Designing a nanobody against Cas2

The target is Cas2, a CRISPR-associated endoribonuclease from Pseudomonadota: MKWIIAYDIADKKRLTRAHRYLRNIAIPLQNSTFLFSGSLKALETHFAVLTANLNAKEDDVRAYPLYGKLYNLGQRALPEGILLIDFPETHLARLPENP

The binder starts as this nanobody (VHH): QVQLVESGGGLVQAGGSLRLSCAASGLTFSTYTMAWFRRAPGKEREFVAAIFGSTGITYYADSVKGRFTISRDHAKNTVSLQMNSLRPEDTAVYYCAALRFALTNRPYLEDEYAYWGQGTRVTVSA

Predicted starting complex, target first:
């Protein structure tokens, strides 16, 4: 199962600790966004560790299930190294160009 | 299509107990965090309790800790709220809710929930 973990952490020290933890268990997708592969139980366990020292009033952490396909509406390339994992099928959607 | 249907509301005397149930249908992802909120007459909707989908980690509003218990039955795809030692101030319409996403560190914020039931009325008489 694949999950998107996204966060907004106000304090620099808490942010650095959270980022270091996430790099050990997941793959960075973009700023403050990671791809986690594992069971819901594993995700919930990591989530409890990740949030244990956060400030719930200032910090926001959430996880989304990743079902189906990724759609990329921009031209930005996926982060380097992501091709070394079982990444979900990605679809690019583009606006029609004038003839 | 996601539907949440509450049941178990009614009239009960102060000091009594009541058990609310919420049946979920159309949730292909029964792993979502589920919650109960309530709205007393003339007041804003407030958080009561929430439960994670797999580990069963729970959160409670301070006003209900020790009296209310949230639980989940994965086989029936239901979430329940056991309410003990009821007080007149517990009188409200109780709503079942589900997150749009799997997890949050802020399960008490109503804006994090995308799916809501229509509510069940609980009246606690003195």
């Amino acid at each position: 199962m694949k999950w998107i973990i996204a966060y907004d952490i106000a304090d620099k020290k808490r942010l650095t600790r959270a980022h270091r933890y996430l790099r050990n268990i997941a793959i960075p997708l973009q700023n403050s966004t990671f791809l986690f592969s594992g069971s819901l139980k594993a995700l919930e366990t990591h989530f409890a560790v990740l949030t244990a020292n956060l400030n719930a009033k200032e910090d926001d952490v959430r996880a989304y299930p990743l079902y189906g396909k990724l759609y990329n509406l921009g031209q930005r390339a996926l982060p380097e190294g992501i091709l070394l994992i079982d990444f979900p099928e990605t679809h690019l959607a583009r606006l029609p160009e004038n003839p | 299509q996601v539907q949440l249907v509450e049941s178990g509301g009614g009239l009960v005397q102060a000091g009594g107990s009541l058990r609310l149930s919420c049946a979920a249908s159309g949730l292909t992802f029964s792993t979502y965090t589920m919650a109960w909120f309530r709205r007393a007459p003339g007041k804003e909707r407030e958080f009561v309790a929430a439960i994670f989908g797999s580990t069963g980690i729970t959160y409670y509003a301070d006003s209900v800790k020790g009296r209310f218990t949230i639980s989940r039955d994965h086989a029936k795809n239901t979430v329940s709220l056991q309410m003990n030692s009821l007080r007149p101030e517990d009188t409200a319409v109780y709503y079942c809710a589900a997150l749009r996403f799997a997890l949050t560190n802020r399960p008490y914020l109503e804006d994090e929930y995308a799916y809501w039931g229509q509510g069940t009325r609980v009246t606690v008489s003195a």

The site on Cas2 spans a helical face from L40 to T51, a loop from A56 to D59 and a strand from D60 to P65. The nanobody's CDR2 loop meets the helix, while its CDR3 loop lies along the strand and reaches both the helix and the target loop. Structures and binding outcomes alike are computed here, not measured.

Numbering is sequential along each chain and follows no antibody scheme. Target residues are marked "target" or "Cas2", and all others belong to the nanobody. Each variant is made from, and compared with, the best design so far, called the reference.

Problem 1. In CDR3, N105 hydrogen-bonds to the backbone of target D59 and V61, and E112 forms a salt bridge with target R62. What does N105F/E112P do?

Solution. Predicted affinity is far lower, and no reliable complex emerges. Phenylalanine cannot make asparagine's side-chain hydrogen bonds and proline has no charge, so either mutation could be responsible.

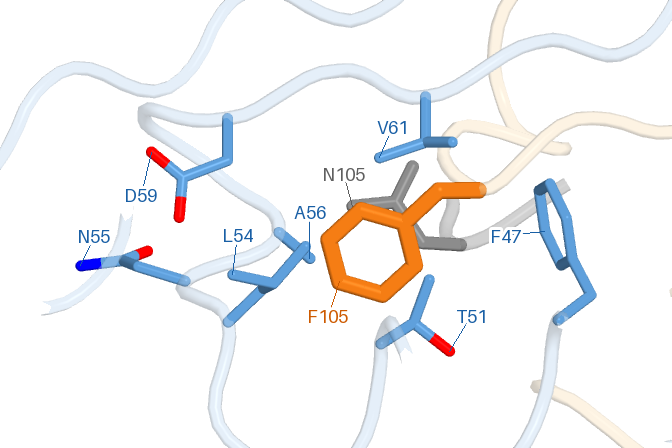
N105F near target T51, D59 and V61, with the old side chain gray, the new one orange and target residues blue. In every panel, a dashed line is a polar contact in that particular model; only those that persist from model to model count as bonds in the text.

Problem 2. S54 in CDR2 rests against target L40 and K41, and its backbone hydrogen-bonds to target E44. How does S54W fare?

Solution. It is far inferior by the score, with no dependable placement on Cas2. Tryptophan is probably too bulky for a turn so close to the helix.

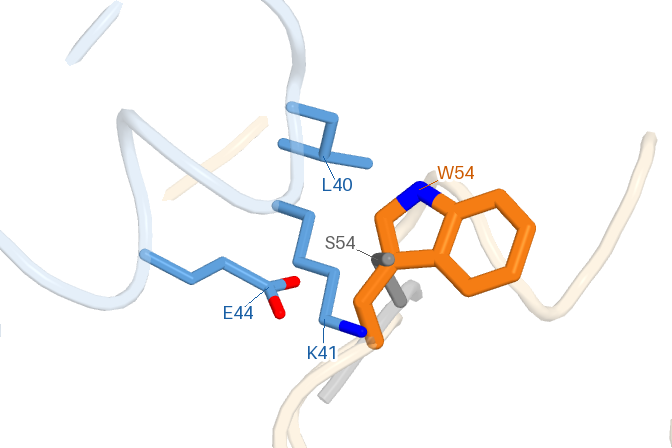
S54W beside target L40, K41 and E44.

Problem 3. Besides hydrogen-bonding, N105 touches target T51, D60 and V61, while L109 in CDR3 has no steady target contact. What follows from N105F/L109A?

Solution. Predicted affinity is much lower, and the binding geometry is uncertain. N105F is shared with the first variant, which makes it the likelier cause, though it is not tested alone.

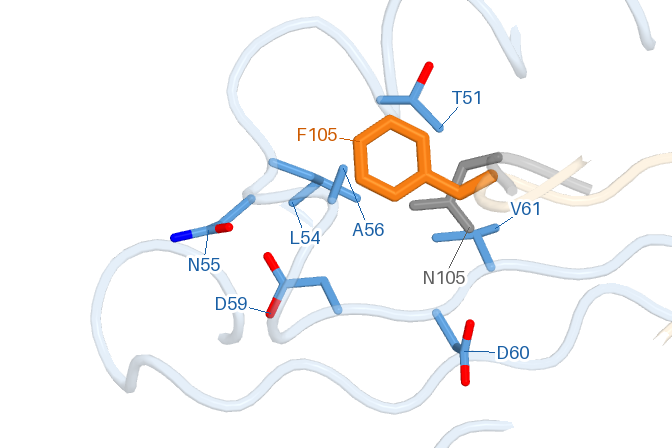
N105F among target T51, D60 and V61.

Problem 4. The backbone of G53 in CDR2 hydrogen-bonds to target E44, and R106 in CDR3 bonds to the backbone of target A56, K57 and D59. What about G53K/R106Y?

Solution. The variant is far inferior by the score and cannot be placed with confidence. Lysine may crowd the glycine turn, and tyrosine may be unable to replace arginine's hydrogen bonds.

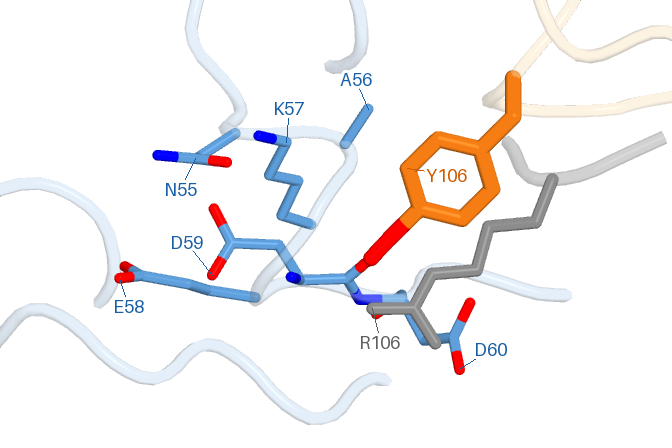
R106Y beside target A56, K57 and D59.

Problem 5. F29 in CDR1 makes no steady contact with Cas2, whereas F52 in CDR2 lies against target E44 and F47. How does F29Y/F52L compare?

Solution. Its predicted affinity is far lower, with no trustworthy structure to inspect. Leucine may cover the helix less well than a ring, or F29Y may disturb the nanobody's own loops.

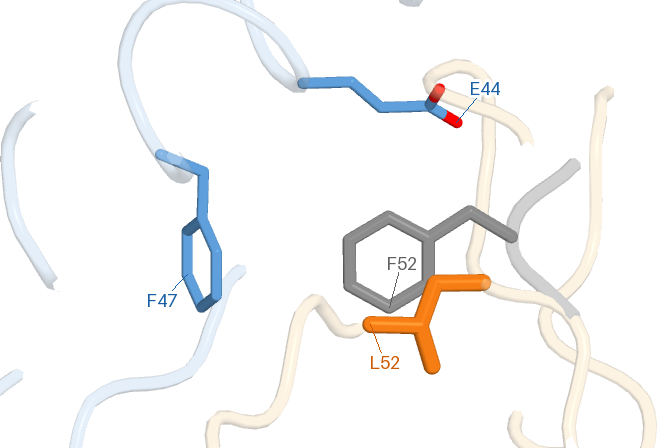
F52L, overlaid on the reference pose, near target E44 and F47.

Problem 6. In CDR3, A102 touches target W3, and L103 nestles among target L43, E44, F47 and A63. Both pair backbone to backbone with target A63. What does A102F/L103Y do?

Solution. By the score it is far inferior, and its contacts remain unresolved. One or both rings may be too large to let CDR3 lie along the strand.

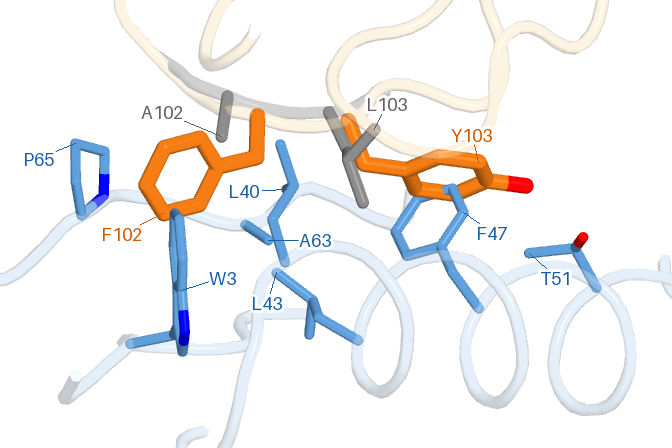
A102F/L103Y, overlaid on the reference pose, near target W3, L43, F47 and A63.

Problem 7. L103 sits between the target helix and strand, and R106 bonds to the target loop's backbone. What happens with L103I/R106K?

Solution. Predicted affinity is lower. I103 keeps the backbone pairing but loses target L43. K106 keeps the bond to target A56 and gains a salt bridge with target D60, but drops the bonds to target K57 and D59. N105 newly touches target F47. Leucine's reach, arginine's broad hydrogen-bonding group, or both seem to outweigh the gains.

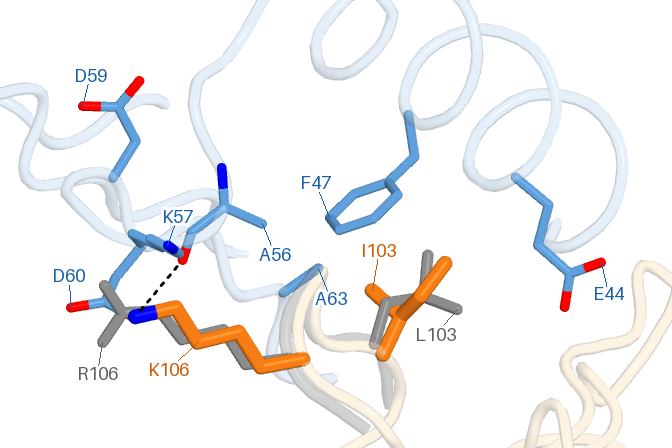
L103I/R106K with target F47, A56, D60 and A63.

Problem 8. S54 contacts target L40 and K41, and F101 in CDR3 leans on target R62 and Y64. How does S54L/F101W fare?

Solution. It is far inferior by the score, with no clear binding mode. As with S54W, a large residue at 54 may crowd the helix, although F101W could also contribute.

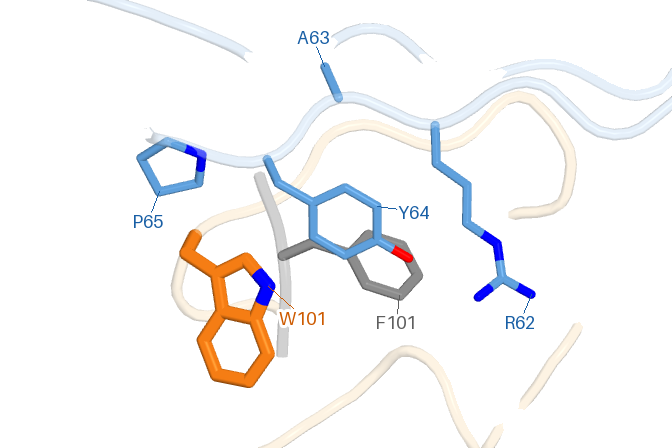
F101W beside target R62, Y64 and P65.

Problem 9. F101 covers target R62 and Y64, and N105 bonds to the backbone of target D59 and V61. What is the effect of F101A/N105H?

Solution. Predicted affinity is much lower, and the nanobody's position is uncertain. Alanine gives up nonpolar surface, and histidine may not match asparagine's bonding geometry. Their effects cannot be separated.

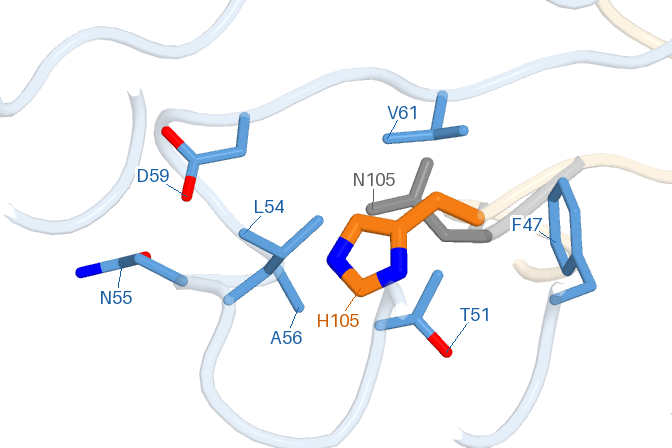
N105H among target T51, D59 and V61.

Problem 10. L103 and N105 pair their backbones with target A63 and V61, respectively. What does L103P/N105D do?

Solution. The variant is far inferior by the score and yields no convincing complex. Proline lacks a backbone NH and aspartate lacks asparagine's side-chain NH2, so each may remove a donor that the target backbone needs.

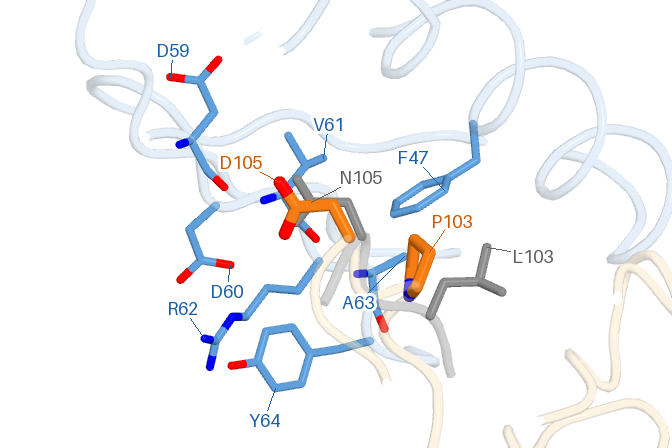
L103P/N105D, overlaid on the reference pose, near target D59, V61 and A63.

Problem 11. R106 hydrogen-bonds to the backbone of target A56, K57 and D59. How does R106Y fare alone?

Solution. Predicted affinity is far lower, again without a reliable structure, so this mutation is harmful even without G53K. Tyrosine's hydroxyl probably cannot serve the loop's carbonyls as arginine's guanidinium group does.

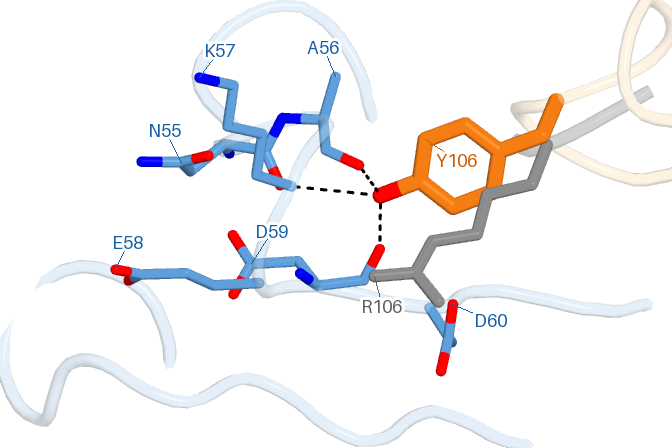
R106Y at the target loop around A56, K57 and D59.

Problem 12. T55 in CDR2 touches target K41 and hydrogen-bonds to target E44. A102 touches target W3 and pairs with target A63. What follows from T55S/A102P?

Solution. Predicted affinity is higher, and this variant becomes the reference. S55 keeps the bonds to target E44 but leaves target K41. P102 gives up the backbone pairing and lies on target R62 and Y64, while F101 moves to target W3 and P65. I57 gains contact with target A48. The new packing may repay the lost hydrogen bond, but neither mutation can be credited alone.

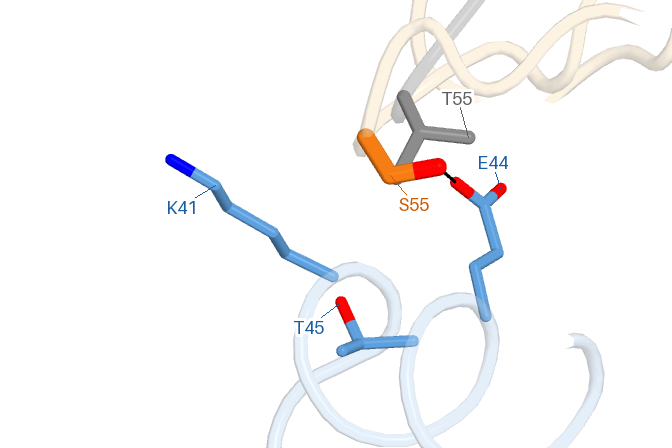
T55S beside target K41, E44 and T45.

Problem 13. F52 rests on the helix at target E44 and F47. What does F52W do?

Solution. It is inferior by the score. W52 keeps those contacts and adds target A48, but I57 loses its contact with that residue, and N105 no longer touches target D60. The larger ring seems to displace a neighbour.

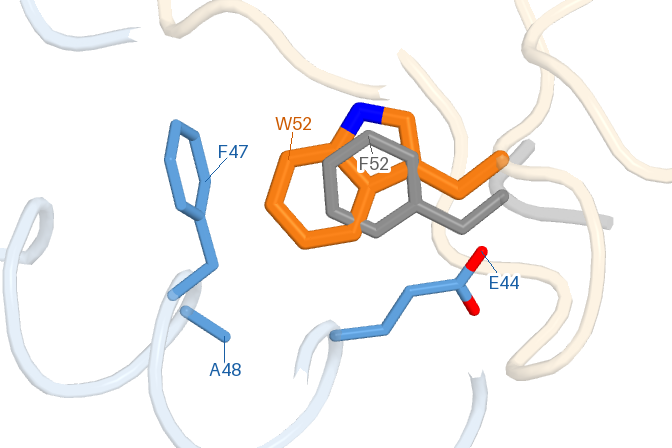
F52W against target E44, F47 and A48.

Problem 14. F101 now touches target W3 and P65. How does F101L compare?

Solution. Predicted affinity is far lower, and no dependable arrangement is found. With the rest of CDR3 as it stands, the ring may help to seat the loop.

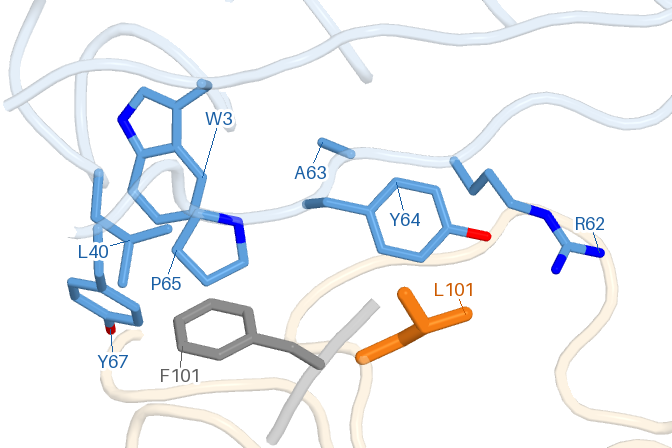
F101L near target W3, Y64 and P65.

Problem 15. S55 hydrogen-bonds to target E44 through both backbone and side chain. What happens with S55R?

Solution. The variant is far inferior by the score. R55 bonds to target T45 instead. Although S54 gains a bond to target E44, it loses target L40, while I57 loses target A48 and L103 loses target E44. A short hydroxyl side chain apparently suits this glutamate better than a long, positive one.

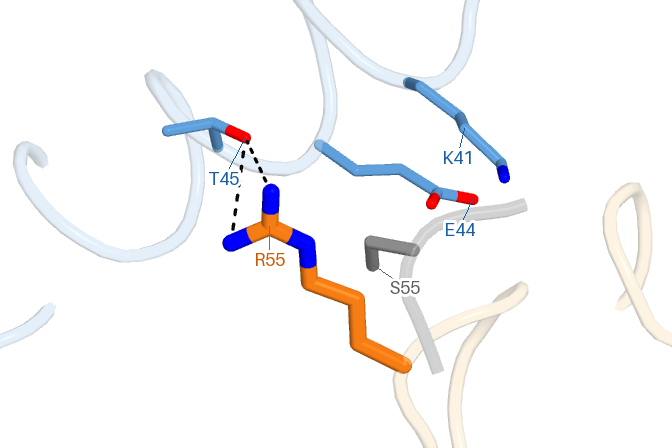
S55R beside target K41, E44 and T45.

Problem 16. R100 in CDR3 only grazes target Y67. What is the effect of R100D?

Solution. Predicted affinity is much lower, and the complex is poorly defined. So faint a contact does not explain this, though reversing the charge might alter the shape of CDR3.

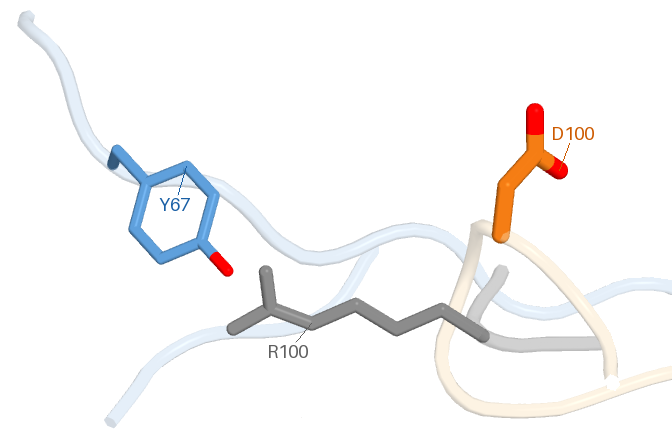
R100D, overlaid on the reference pose, near target Y67.

Problem 17. F101 contacts target W3 and P65, while P107 in CDR3 has no steady target contact. How does F101L/P107Y fare?

Solution. It is superior by the score, and both mutations enter the reference. L101 lies on target R62 and Y64, and R106 gains a salt bridge with target D60. P102 loses target R62, and N105 loses target D60. Since F101L alone is far inferior, P107Y makes the difference here. Y107 has no steady target contact either, so replacing proline probably acts through loop shape.

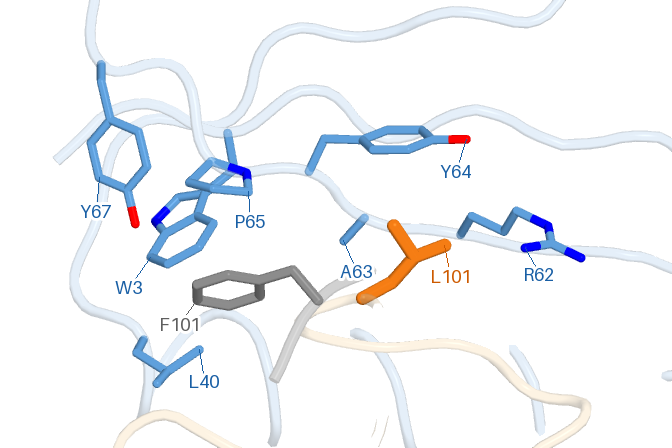
F101L near target R62, Y64 and P65.

Problem 18. N105 touches target T51 and bonds to the backbone of target D59 and V61. What does N105T do?

Solution. Predicted affinity is far lower. T105 keeps the bonds to target V61 and touches target F47 and L54, but loses the bond to target D59. The bonds from R106 to target A56 and from S54 to target K41 also disappear. Asparagine's amide likely bridges the target loop and strand in a way threonine cannot.

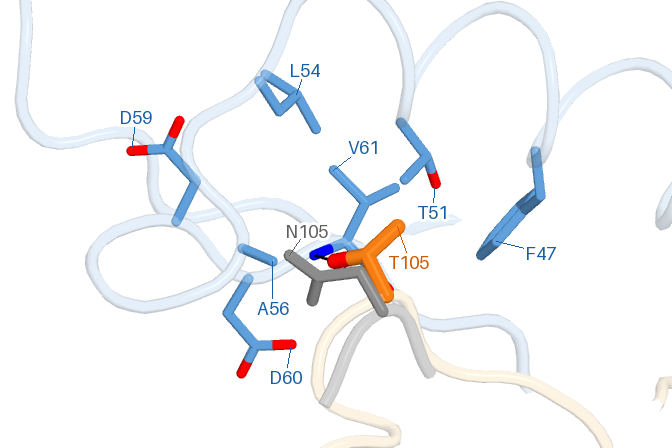
N105T among target F47, L54, D59 and V61.

Problem 19. In the current reference, P102 sits against target W3, Y64 and P65. What about P102M?

Solution. Predicted affinity is higher, and the mutation is kept. M102 lies across target R62 and Y64, while S54 loses its bond to the backbone of target K41. Flexible methionine may fit well over the target's arginine stem and tyrosine ring.

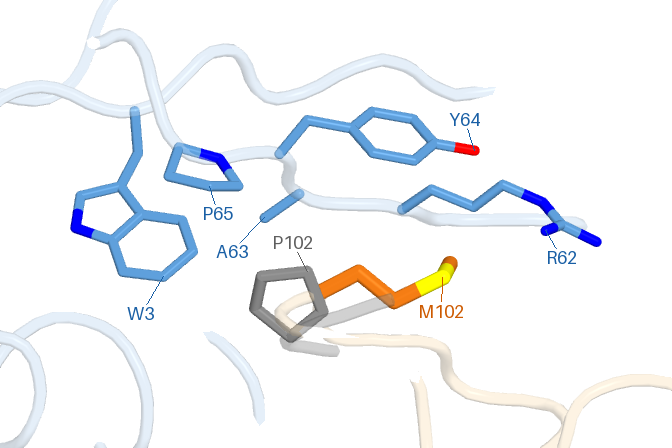
P102M near target W3, R62, Y64 and P65.

The best design overall carries T55S/F101L/A102M/P107Y. It has a confidently modelled interface and far higher predicted affinity than the start. Its sequence is: QVQLVESGGGLVQAGGSLRLSCAASGLTFSTYTMAWFRRAPGKEREFVAAIFGSSGITYYADSVKGRFTISRDHAKNTVSLQMNSLRPEDTAVYYCAALRLMLTNRYYLEDEYAYWGQGTRVTVSA

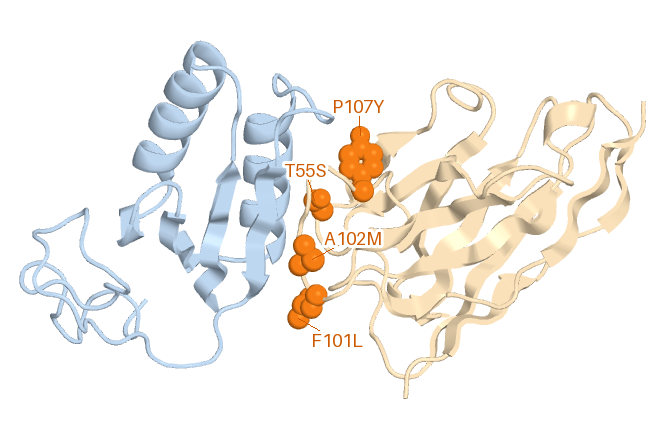
The whole final complex, with Cas2 pale blue, the nanobody pale orange and the side chains that differ from the start as orange spheres.

The predictions favor a binder that hydrogen-bonds to the exposed backbone of Cas2. L103 pairs with target A63 while reaching a nonpolar patch at target L43 and F47. The amide of N105 links target D59 and V61, and R106 holds the target loop and forms a salt bridge with target D60. Every variant that alters this leucine, asparagine or arginine is inferior by the score. Nearby, Y108 bonds to target A56 and E112 pairs with target R62.

At the helix, the predictions favor a compact CDR2 turn around target E44, with glycine at 53, serine at 54 and a small hydroxyl side chain at 55. Phenylalanine is preferred at 52. Bulky residues in the turn are best avoided, as is aspartate at 100.

Over target R62, Y64 and P65, they favor nonpolar side chains: methionine at 102 and leucine at 101, the latter only when accompanied by tyrosine at 107. These positions are best chosen together, including loop residues that make no steady contact with the target.